User: The target is restriction endonuclease subunit S from Bacteroidaceae, possibly a single domain: MGKPNVRIAECLECTSSTLQESEVSEVGTYPVYGANGIVGYLDSYNTSDEAIIYIVKDGSGVGSVAYVKGRCSATGTLNILTAQKDYSLQFLYYLLKVFNYDPYKTGMAIPHIYFKDYGKTKIFCPSYNVQLLYARMLVAIDTKLLTEEKYLYRLNCQKQYLLRQMFI

The starting nanobody, numbered sequentially, is: QVQLVESGGGLVQAGGSLRLSCAASGFTLSIINMAWYRQAPGKEREWVAAIIPKTGKLKYADSVKGRFTISRDNAKNTVYLQMNSLKPEDTAVYYCYVEAKEPYWGQGTQVTVSA

Predicted starting complex, target first:
């Protein structure tokens, strides 16, 4: 754990979209993401990289962060974040997952955050190779968590099946 | 547990037919989209056909309209892709896809169409 050494805006570039949910299709080659996940599809995309981070900038889910691989589009409810040179997007995703957005929230009834505000915050970024190492470790932990959740779900299904066989 | 199990791929001569199956289990969430995608070597994965369960609508990519038919057996929770009049351009790994709260992908099944 080192001292903060770089602003979020120096690690990430933020873009936004004017794409509305009403413009997306039920089917298509590329997913379109909104505040609550996939909202539809298009045969075009508005991202330029193989992966992006998106963050919900408005509403009750503000500050929710996702890491998405592959070409896609984002609606206007999201900030699209891509990594600057020498920064790992996946490392920064995990950092943003634990980042406290509360100081940057504005609006009384419907909270908002702006990249111009939270982007000024200094964070600690180690060397690029260490960023990759941390990202790999965290991905491995997430993979194991997902596996354990699937196993727990499977056990619950087995339990429900046995209960039905024994008493119904 | 969500599972997607694909079958029915293989080698077939041009003009032939194959029927792909995808058995879906463990879905307790509302399914928004059930679809087939394919990916040819060196190309991006592309959408092929879909069922929209809420409306029952069937949709097809232009490249497969009139040749492919998507269908669903609700009793078996299985989605099919009947592929007729196959062309070498249809050679690809075919993926079963289900969108509910999150996207779910099958492991893929190879379809190879020889000239």
């Amino acid at each position: 754990m080192g001292k903060p050494n770089v602003r979020i805006a120096e690690c990430l570039e933020c873009t936004s979209s004017t794409l509305q949910e009403s413009e997306v299709s039920e089917v298509g080659t590329y997913p379109v993401y909104g505040a609550n996940g996939i909202v539809g599809y298009l045969d075009s995309y508005n991202t330029s990289d193989e992966a992006i981070i998106y963050i919900v900038k408005d509403g009750s889910g503000v500050g929710s962060v996702a890491y998405v691989k592959g070409r896609c589009s984002a609606t206007g409810t999201l900030n699209i974040l891509t990594a600057q040179k020498d920064y790992s997007l996946q490392f920064l995703y995990y950092l943003l997952k634990v980042f406290n957005y509360d100081p940057y929230k504005t609006g009384m009834a419907i909270p908002h955050i702006y990249f111009k505000d939270y982007g000024k915050t200094k964070i600690f970024c180690p060397s690029y190779n260490v960023q990759l190492l941390y990202a790999r470790m965290l991905v491995a932990i997430d993979t194991k968590l997902l596996t354990e959740e699937k196993y727990l779900y499977r056990l619950n299904c087995q339990k429900q099946y046995l209960l039905r066989q024994m008493f119904i | 547990q969500v599972q997607l199990v694909e079958s029915g791929g293989g080698l077939v001569q041009a003009g032939g037919s194959l029927r792909l199956s995808c058995a879906a289990s463990g879905f307790t969430l509302s399914i928004i989209n059930m679809a087939w995608y394919r990916q040819a070597p060196g190309k991006e994965r592309e959408w092929v056909a879909a069922i929209i369960p809420k409306t029952g609508k069937l949709k097809y990519a232009d490249s497969v309209k009139g040749r492919f038919t998507i269908s669903r057996d609700n009793a078996k929770n299985t989605v099919y892709l009947q592929m007729n009049s196959l062309k070498p351009e249809d050679t690809a790994v075919y993926y079963c896809y289900v969108e509910a709260k999150e996207p779910y992908w099958g492991q893929g099944t190879q379809v190879t169409v020889s000239a």

Advisor: All structures and binding effects here are inferred by computation, not observed.

User: The binder's Ala100, in CDR3, has no steady target contact. Would p.Ala100Ser give me a better predicted binder?

Advisor: No, a worse one, with no reliable placement on the target. The contacts don't explain why. The starting design remains the reference.

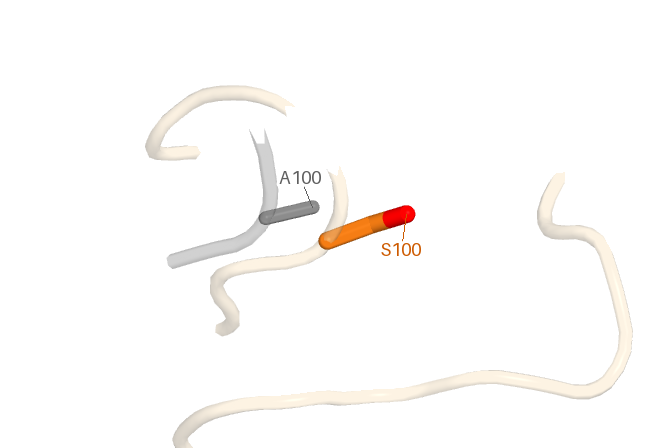
p.Ala100Ser overlaid on the reference pose, with no target residue near enough to draw; close-ups show old side chains gray, new ones orange and target residues blue. In every panel, a dashed line is a polar contact in that particular model; the description keeps to bonds found in a majority of the models.

User: Glu99 in CDR3 rests against the target's Ile38 and hydrogen-bonds to its Tyr41. Is p.Glu99Gly predicted to bind worse than the reference?

Advisor: No, far better, and it becomes the reference. Gly99 only grazes Tyr41, but the binder's Ile32 now meets target Ile38 and Val39, and its Gln3 meets Lys150. Removing a charged side chain probably lets this hydrophobic patch settle closer.

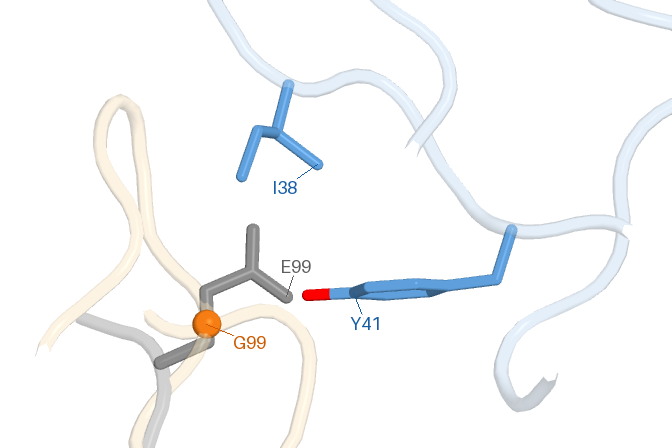
p.Glu99Gly with target Ile38 and Tyr41.

User: Asn33 in CDR1 hydrogen-bonds to the target's Glu26 backbone and touches Tyr41. Lys101 in CDR3 contacts target Asn36 and pairs backbones with Ile38. Does p.Asn33Met + p.Lys101Arg reduce predicted binding?

Advisor: No, it increases it, and both substitutions carry forward. Met33 lies against target Val27 and Tyr41, which the binder's Ile32 also reaches. Arg101 adds a hydrogen bond to Asn36's backbone. Either substitution could be responsible.

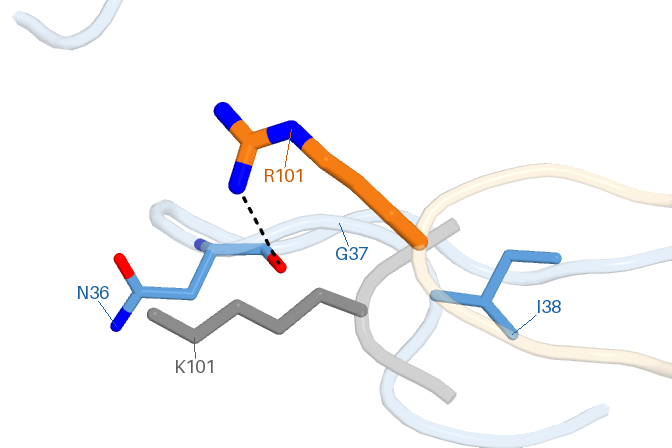
p.Lys101Arg with target Asn36, Gly37 and Ile38.

User: Does p.Arg101Lys, reverting the residue that contacts target Asn36 and Ile38, retain, exceed or fall short of the reference's predicted binding?

Advisor: It roughly retains it, so the reference keeps Arg101. Lysine loses Asn36 but preserves the backbone pairing with Ile38. This points to Met33 as the source of the previous gain, probably because it suits the nonpolar surface there.

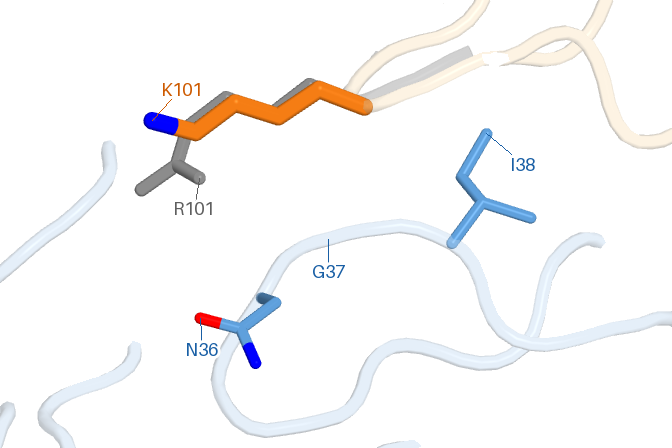
p.Arg101Lys with target Asn36, Gly37 and Ile38.

User: Ile32 in CDR1 contacts target Ile38, Val39 and Tyr41. Gly99 brushes Ile38 and Tyr41, and Ala100 brushes Ile38. Is p.Ile32Leu + p.Gly99Ser + p.Ala100Pro a predicted gain, loss or neutral?

Advisor: A large loss. Ser99 hydrogen-bonds to Tyr41, but Leu32 only skims Ile38 and Val39, and Pro100 makes no lasting contact. Looser packing or a proline-distorted loop could be responsible.

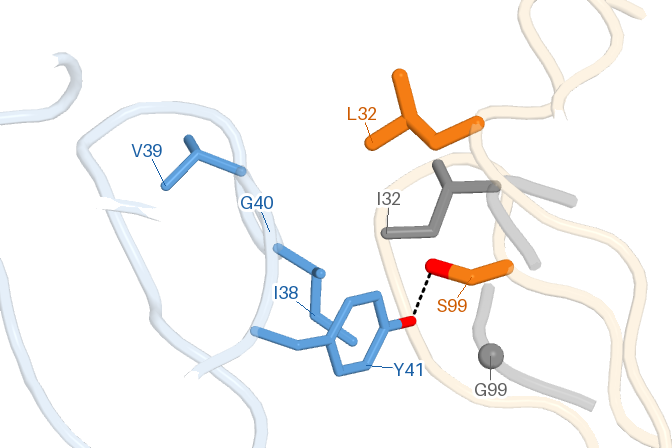
p.Ile32Leu + p.Gly99Ser with target Ile38, Val39, Gly40 and Tyr41.

User: Phe27 in CDR1 leans on target Tyr153, and Glu102 in CDR3 grazes Ile38. Is modelled binding stronger or weaker with p.Phe27Leu + p.Glu102Asp?

Advisor: Neither; about equal, so the reference stays. Leu27 loses Tyr153, while Asp102 still grazes Ile38. That aromatic contact with the target's helix appears dispensable.

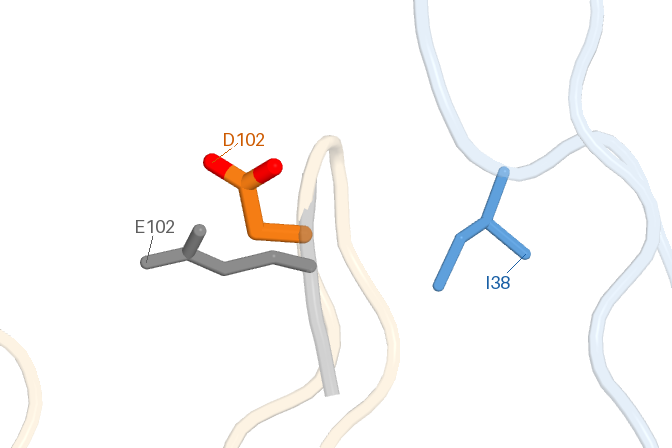
p.Glu102Asp with target Ile38.

User: Lys57 in CDR2 forms a salt bridge with target Glu26. Would ordering p.Lys57Tyr get me a better predicted binder?

Advisor: No, a far worse one, whose position on the target is uncertain. Tyrosine is uncharged and cannot replace the salt bridge, a likely cause.

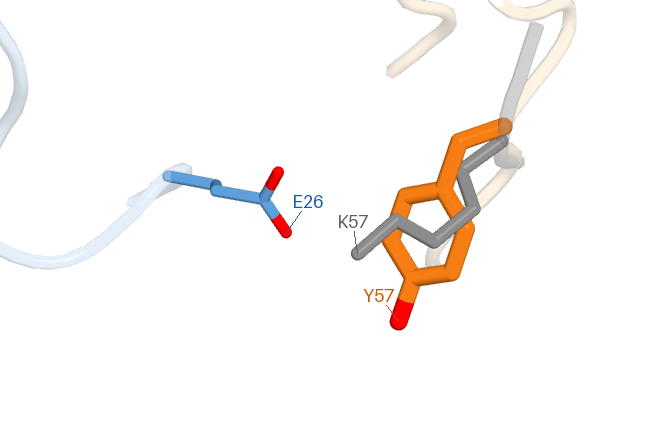
p.Lys57Tyr overlaid on the reference pose, with target Glu26.

User: Tyr97 at the base of CDR3 both hydrogen-bonds to and presses against target Tyr41, while Ala100 brushes Ile38. Is p.Tyr97Trp + p.Ala100Val expected to bind worse?

Advisor: Yes, much worse, and no dependable binding arrangement emerges. Tryptophan lacks tyrosine's hydroxyl and both replacements add bulk, so either might disturb the fit.

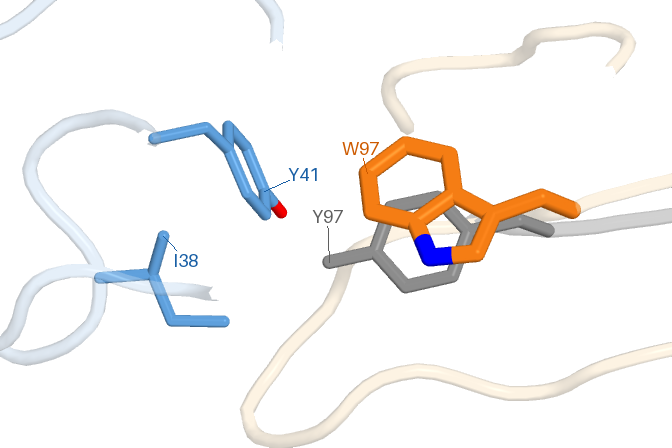
p.Tyr97Trp with target Ile38 and Tyr41.

User: Binder Lys57 pairs with target Glu26, and Tyr97 with Tyr41. Does p.Lys57Arg + p.Tyr97Leu reduce computed binding?

Advisor: Yes, sharply, leaving the docking unresolved. Arginine keeps the charge whereas leucine gives up both ring and hydroxyl, so position 97 is the likelier cause, though this mutant cannot separate them.

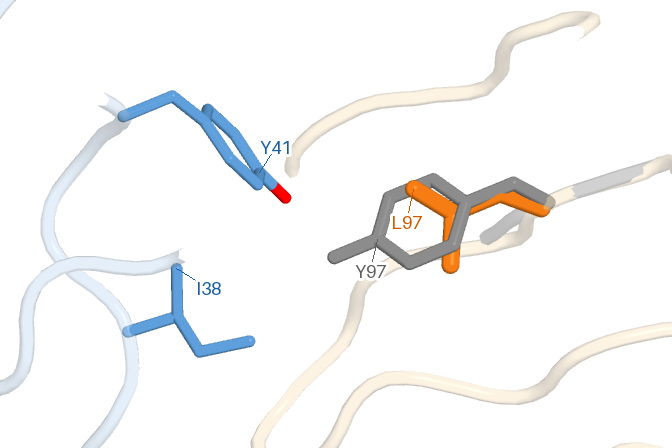
p.Tyr97Leu overlaid on the reference pose, with target Ile38 and Tyr41.

User: Binder Phe27 touches target Tyr153; Ile32 touches Ile38, Val39 and Tyr41; Arg101 bonds to Asn36 and Ile38. Does p.Phe27Leu + p.Ile32Phe + p.Arg101Leu retain, exceed or fall short of the reference's predicted binding?

Advisor: It falls far short and cannot be placed reliably. Leu27 is tolerated in an earlier mutant, so suspicion falls on a crowding ring at 32 or the loss of a long, charged side chain at 101.

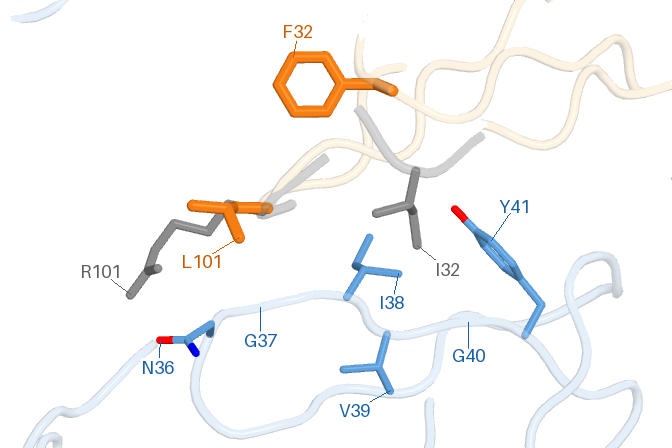
p.Arg101Leu + p.Ile32Phe overlaid on the reference pose, with target Asn36 through Tyr41.

User: Met33 contacts target Val27 and Tyr41, Ile52 in CDR2 contacts Glu26, and Ala100 skims Ile38. Label p.Met33Val + p.Ile52His + p.Ala100Val as a predicted gain, loss or neutral.

Advisor: Loss, and a large one. His52 and Val100 keep similar contacts, but Val33 reaches only Tyr41. The binder's Ile32 loses Val39 and Tyr41, and its Tyr37 switches its hydrogen bond from the backbone of target Gly28 to that of Thr29. The interface seems to shift, perhaps partly because valine is shorter than methionine.

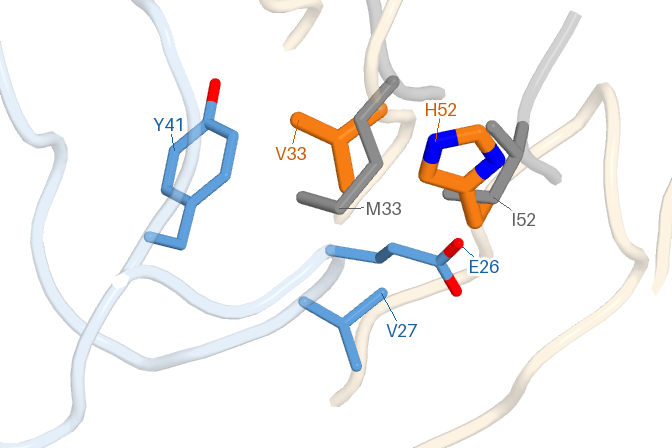
p.Met33Val + p.Ile52His with target Glu26, Val27 and Tyr41.

User: Gly26 in CDR1 has no steady contact. In CDR3, Glu102 grazes target Ile38 and Pro103 rests on it. Is predicted binding stronger or weaker with p.Gly26Asn + p.Glu102Phe + p.Pro103Ser?

Advisor: Stronger, making this the reference. Phe102 reaches target Ala66 and Val68, Ser103 lightly touches Pro31, Tyr33 and Ile38, and Asn26 makes no steady contact. The binder's Ile32 loses Tyr41. Covering two hydrophobic strand residues with a ring plausibly helps, but no substitution is isolated.

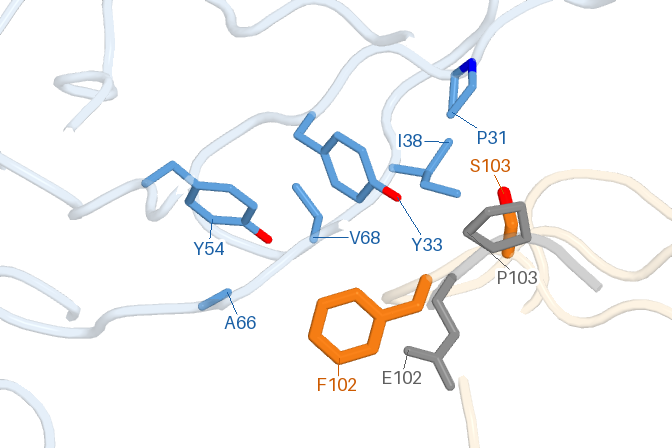
p.Glu102Phe + p.Pro103Ser with target Pro31, Tyr33, Ile38, Tyr54, Ala66 and Val68.

User: Phe102 covers target Ala66 and Val68, while Ser103 skims Pro31, Tyr33 and Ile38. Would p.Phe102Tyr + p.Ser103Phe give me a better modelled binder?

Advisor: No, a far worse one. Phe103 sits against those three residues, but Tyr102 leaves Ala66 and Val68 and only brushes Ile38. Its hydroxyl may not suit that patch, or the neighboring ring may displace it.

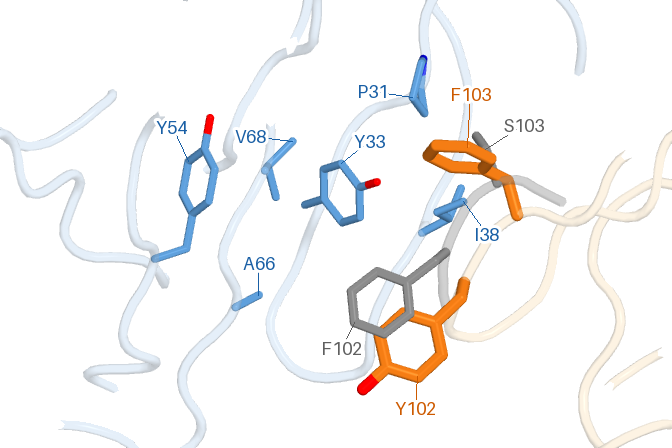
p.Phe102Tyr + p.Ser103Phe with target Pro31, Tyr33, Ile38, Tyr54, Ala66 and Val68.

User: Ala50 in CDR2 grazes target Val27, and Gly99 grazes Ile38 and Tyr41. Arg101 now lies against Gly37, still pairing backbones with Ile38. Is p.Ala50Pro + p.Gly99Ser + p.Arg101Gly predicted to bind worse?

Advisor: Yes, far worse, with no trustworthy placement. Proline could disrupt the binder's strand, serine could crowd the interface, and glycine could loosen CDR3.

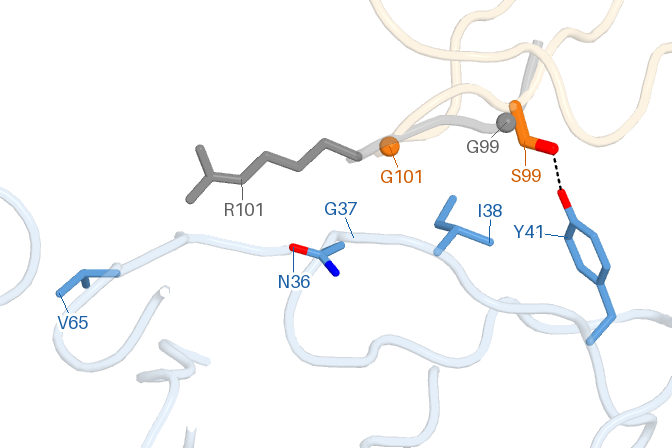
p.Arg101Gly + p.Gly99Ser with target Asn36, Gly37, Ile38, Tyr41 and Val65.

User: The binder's Ile32 now only skims target Ile38 and Val39. Does p.Ile32Met reduce expected binding?

Advisor: No, binding holds, and the reference keeps Ile32. Met32 settles against Val39, suggesting that a flexible hydrophobic side chain fits here without adding much.

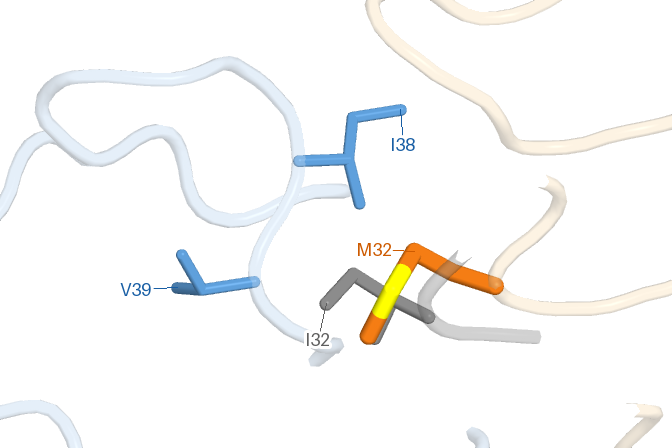
p.Ile32Met with target Ile38 and Val39.

User: Binder Ile52 contacts target Glu26, Arg101 contacts Gly37 and Ile38, and Phe102 covers Ala66 and Val68. Does p.Ile52Asn + p.Arg101Ser + p.Phe102Glu retain, exceed or fall short of the reference's predicted binding?

Advisor: It falls far short. Asn52 and the binder's Thr55 gain hydrogen bonds to Glu26, but Lys57 loses its salt bridge, and framework Glu44 and Trp47 lose a hydrogen bond to target Tyr30 and contact with Val27, respectively. Ser101 keeps only the backbone pairing, and Glu102 leaves the hydrophobic patch. The new bonds apparently cannot offset these losses.

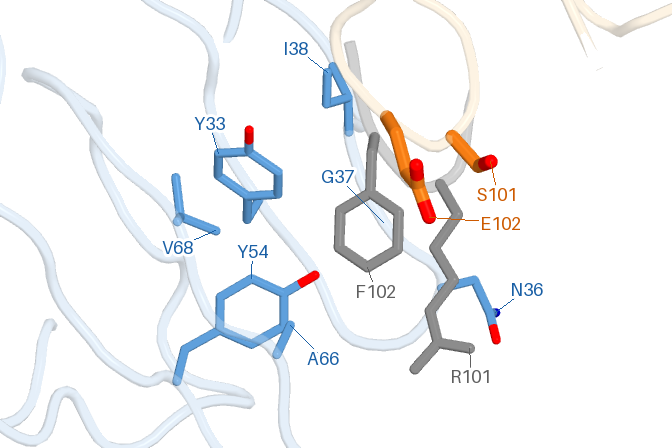
p.Arg101Ser + p.Phe102Glu with target Tyr33, Asn36, Gly37, Ile38, Tyr54, Ala66 and Val68.

User: Which design is best overall?

Advisor: The one carrying p.Gly26Asn + p.Asn33Met + p.Glu99Gly + p.Lys101Arg + p.Glu102Phe + p.Pro103Ser, predicted to bind far better than the start, with a confidently modelled interface: QVQLVESGGGLVQAGGSLRLSCAASNFTLSIIMMAWYRQAPGKEREWVAAIIPKTGKLKYADSVKGRFTISRDNAKNTVYLQMNSLKPEDTAVYYCYVGARFSYWGQGTQVTVSA

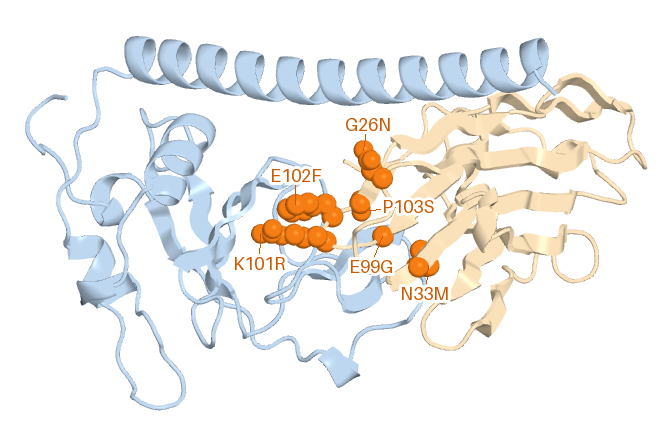
The final complex, target pale blue and binder pale orange, with side chains that differ from the start as orange spheres.

User: What does this target want from a binder?

Advisor: The predictions favor hydrophobic cover and a close-fitting CDR3. Glycine at binder position 99 has the clearest support, and Met33 suits target Val27 and Tyr41. Tyr97 offers Tyr41 a ring and a hydroxyl, while Ala100 and Arg101 pair backbones with Ile38. Phe102 covers Ala66 and Val68, though its own contribution is not isolated. Lysine appears to serve at 101, and methionine at 32.

Around the target's Glu26, the predictions favor positive charge from binder Lys57 and Lys59, with Ile52 alongside. The framework contributes too: Tyr37 and Trp47 meet the target's Val27–Gly28 loop, and Glu44 pairs with Tyr30 and Arg71.

They disfavor glutamate at 99, serine at 100 and tyrosine at 57. Combinations that replace Tyr97, Met33 or Phe102 also fare badly, as do those removing the positive charge at 101. An extra hydrogen bond seems a poor trade for packing or a salt bridge.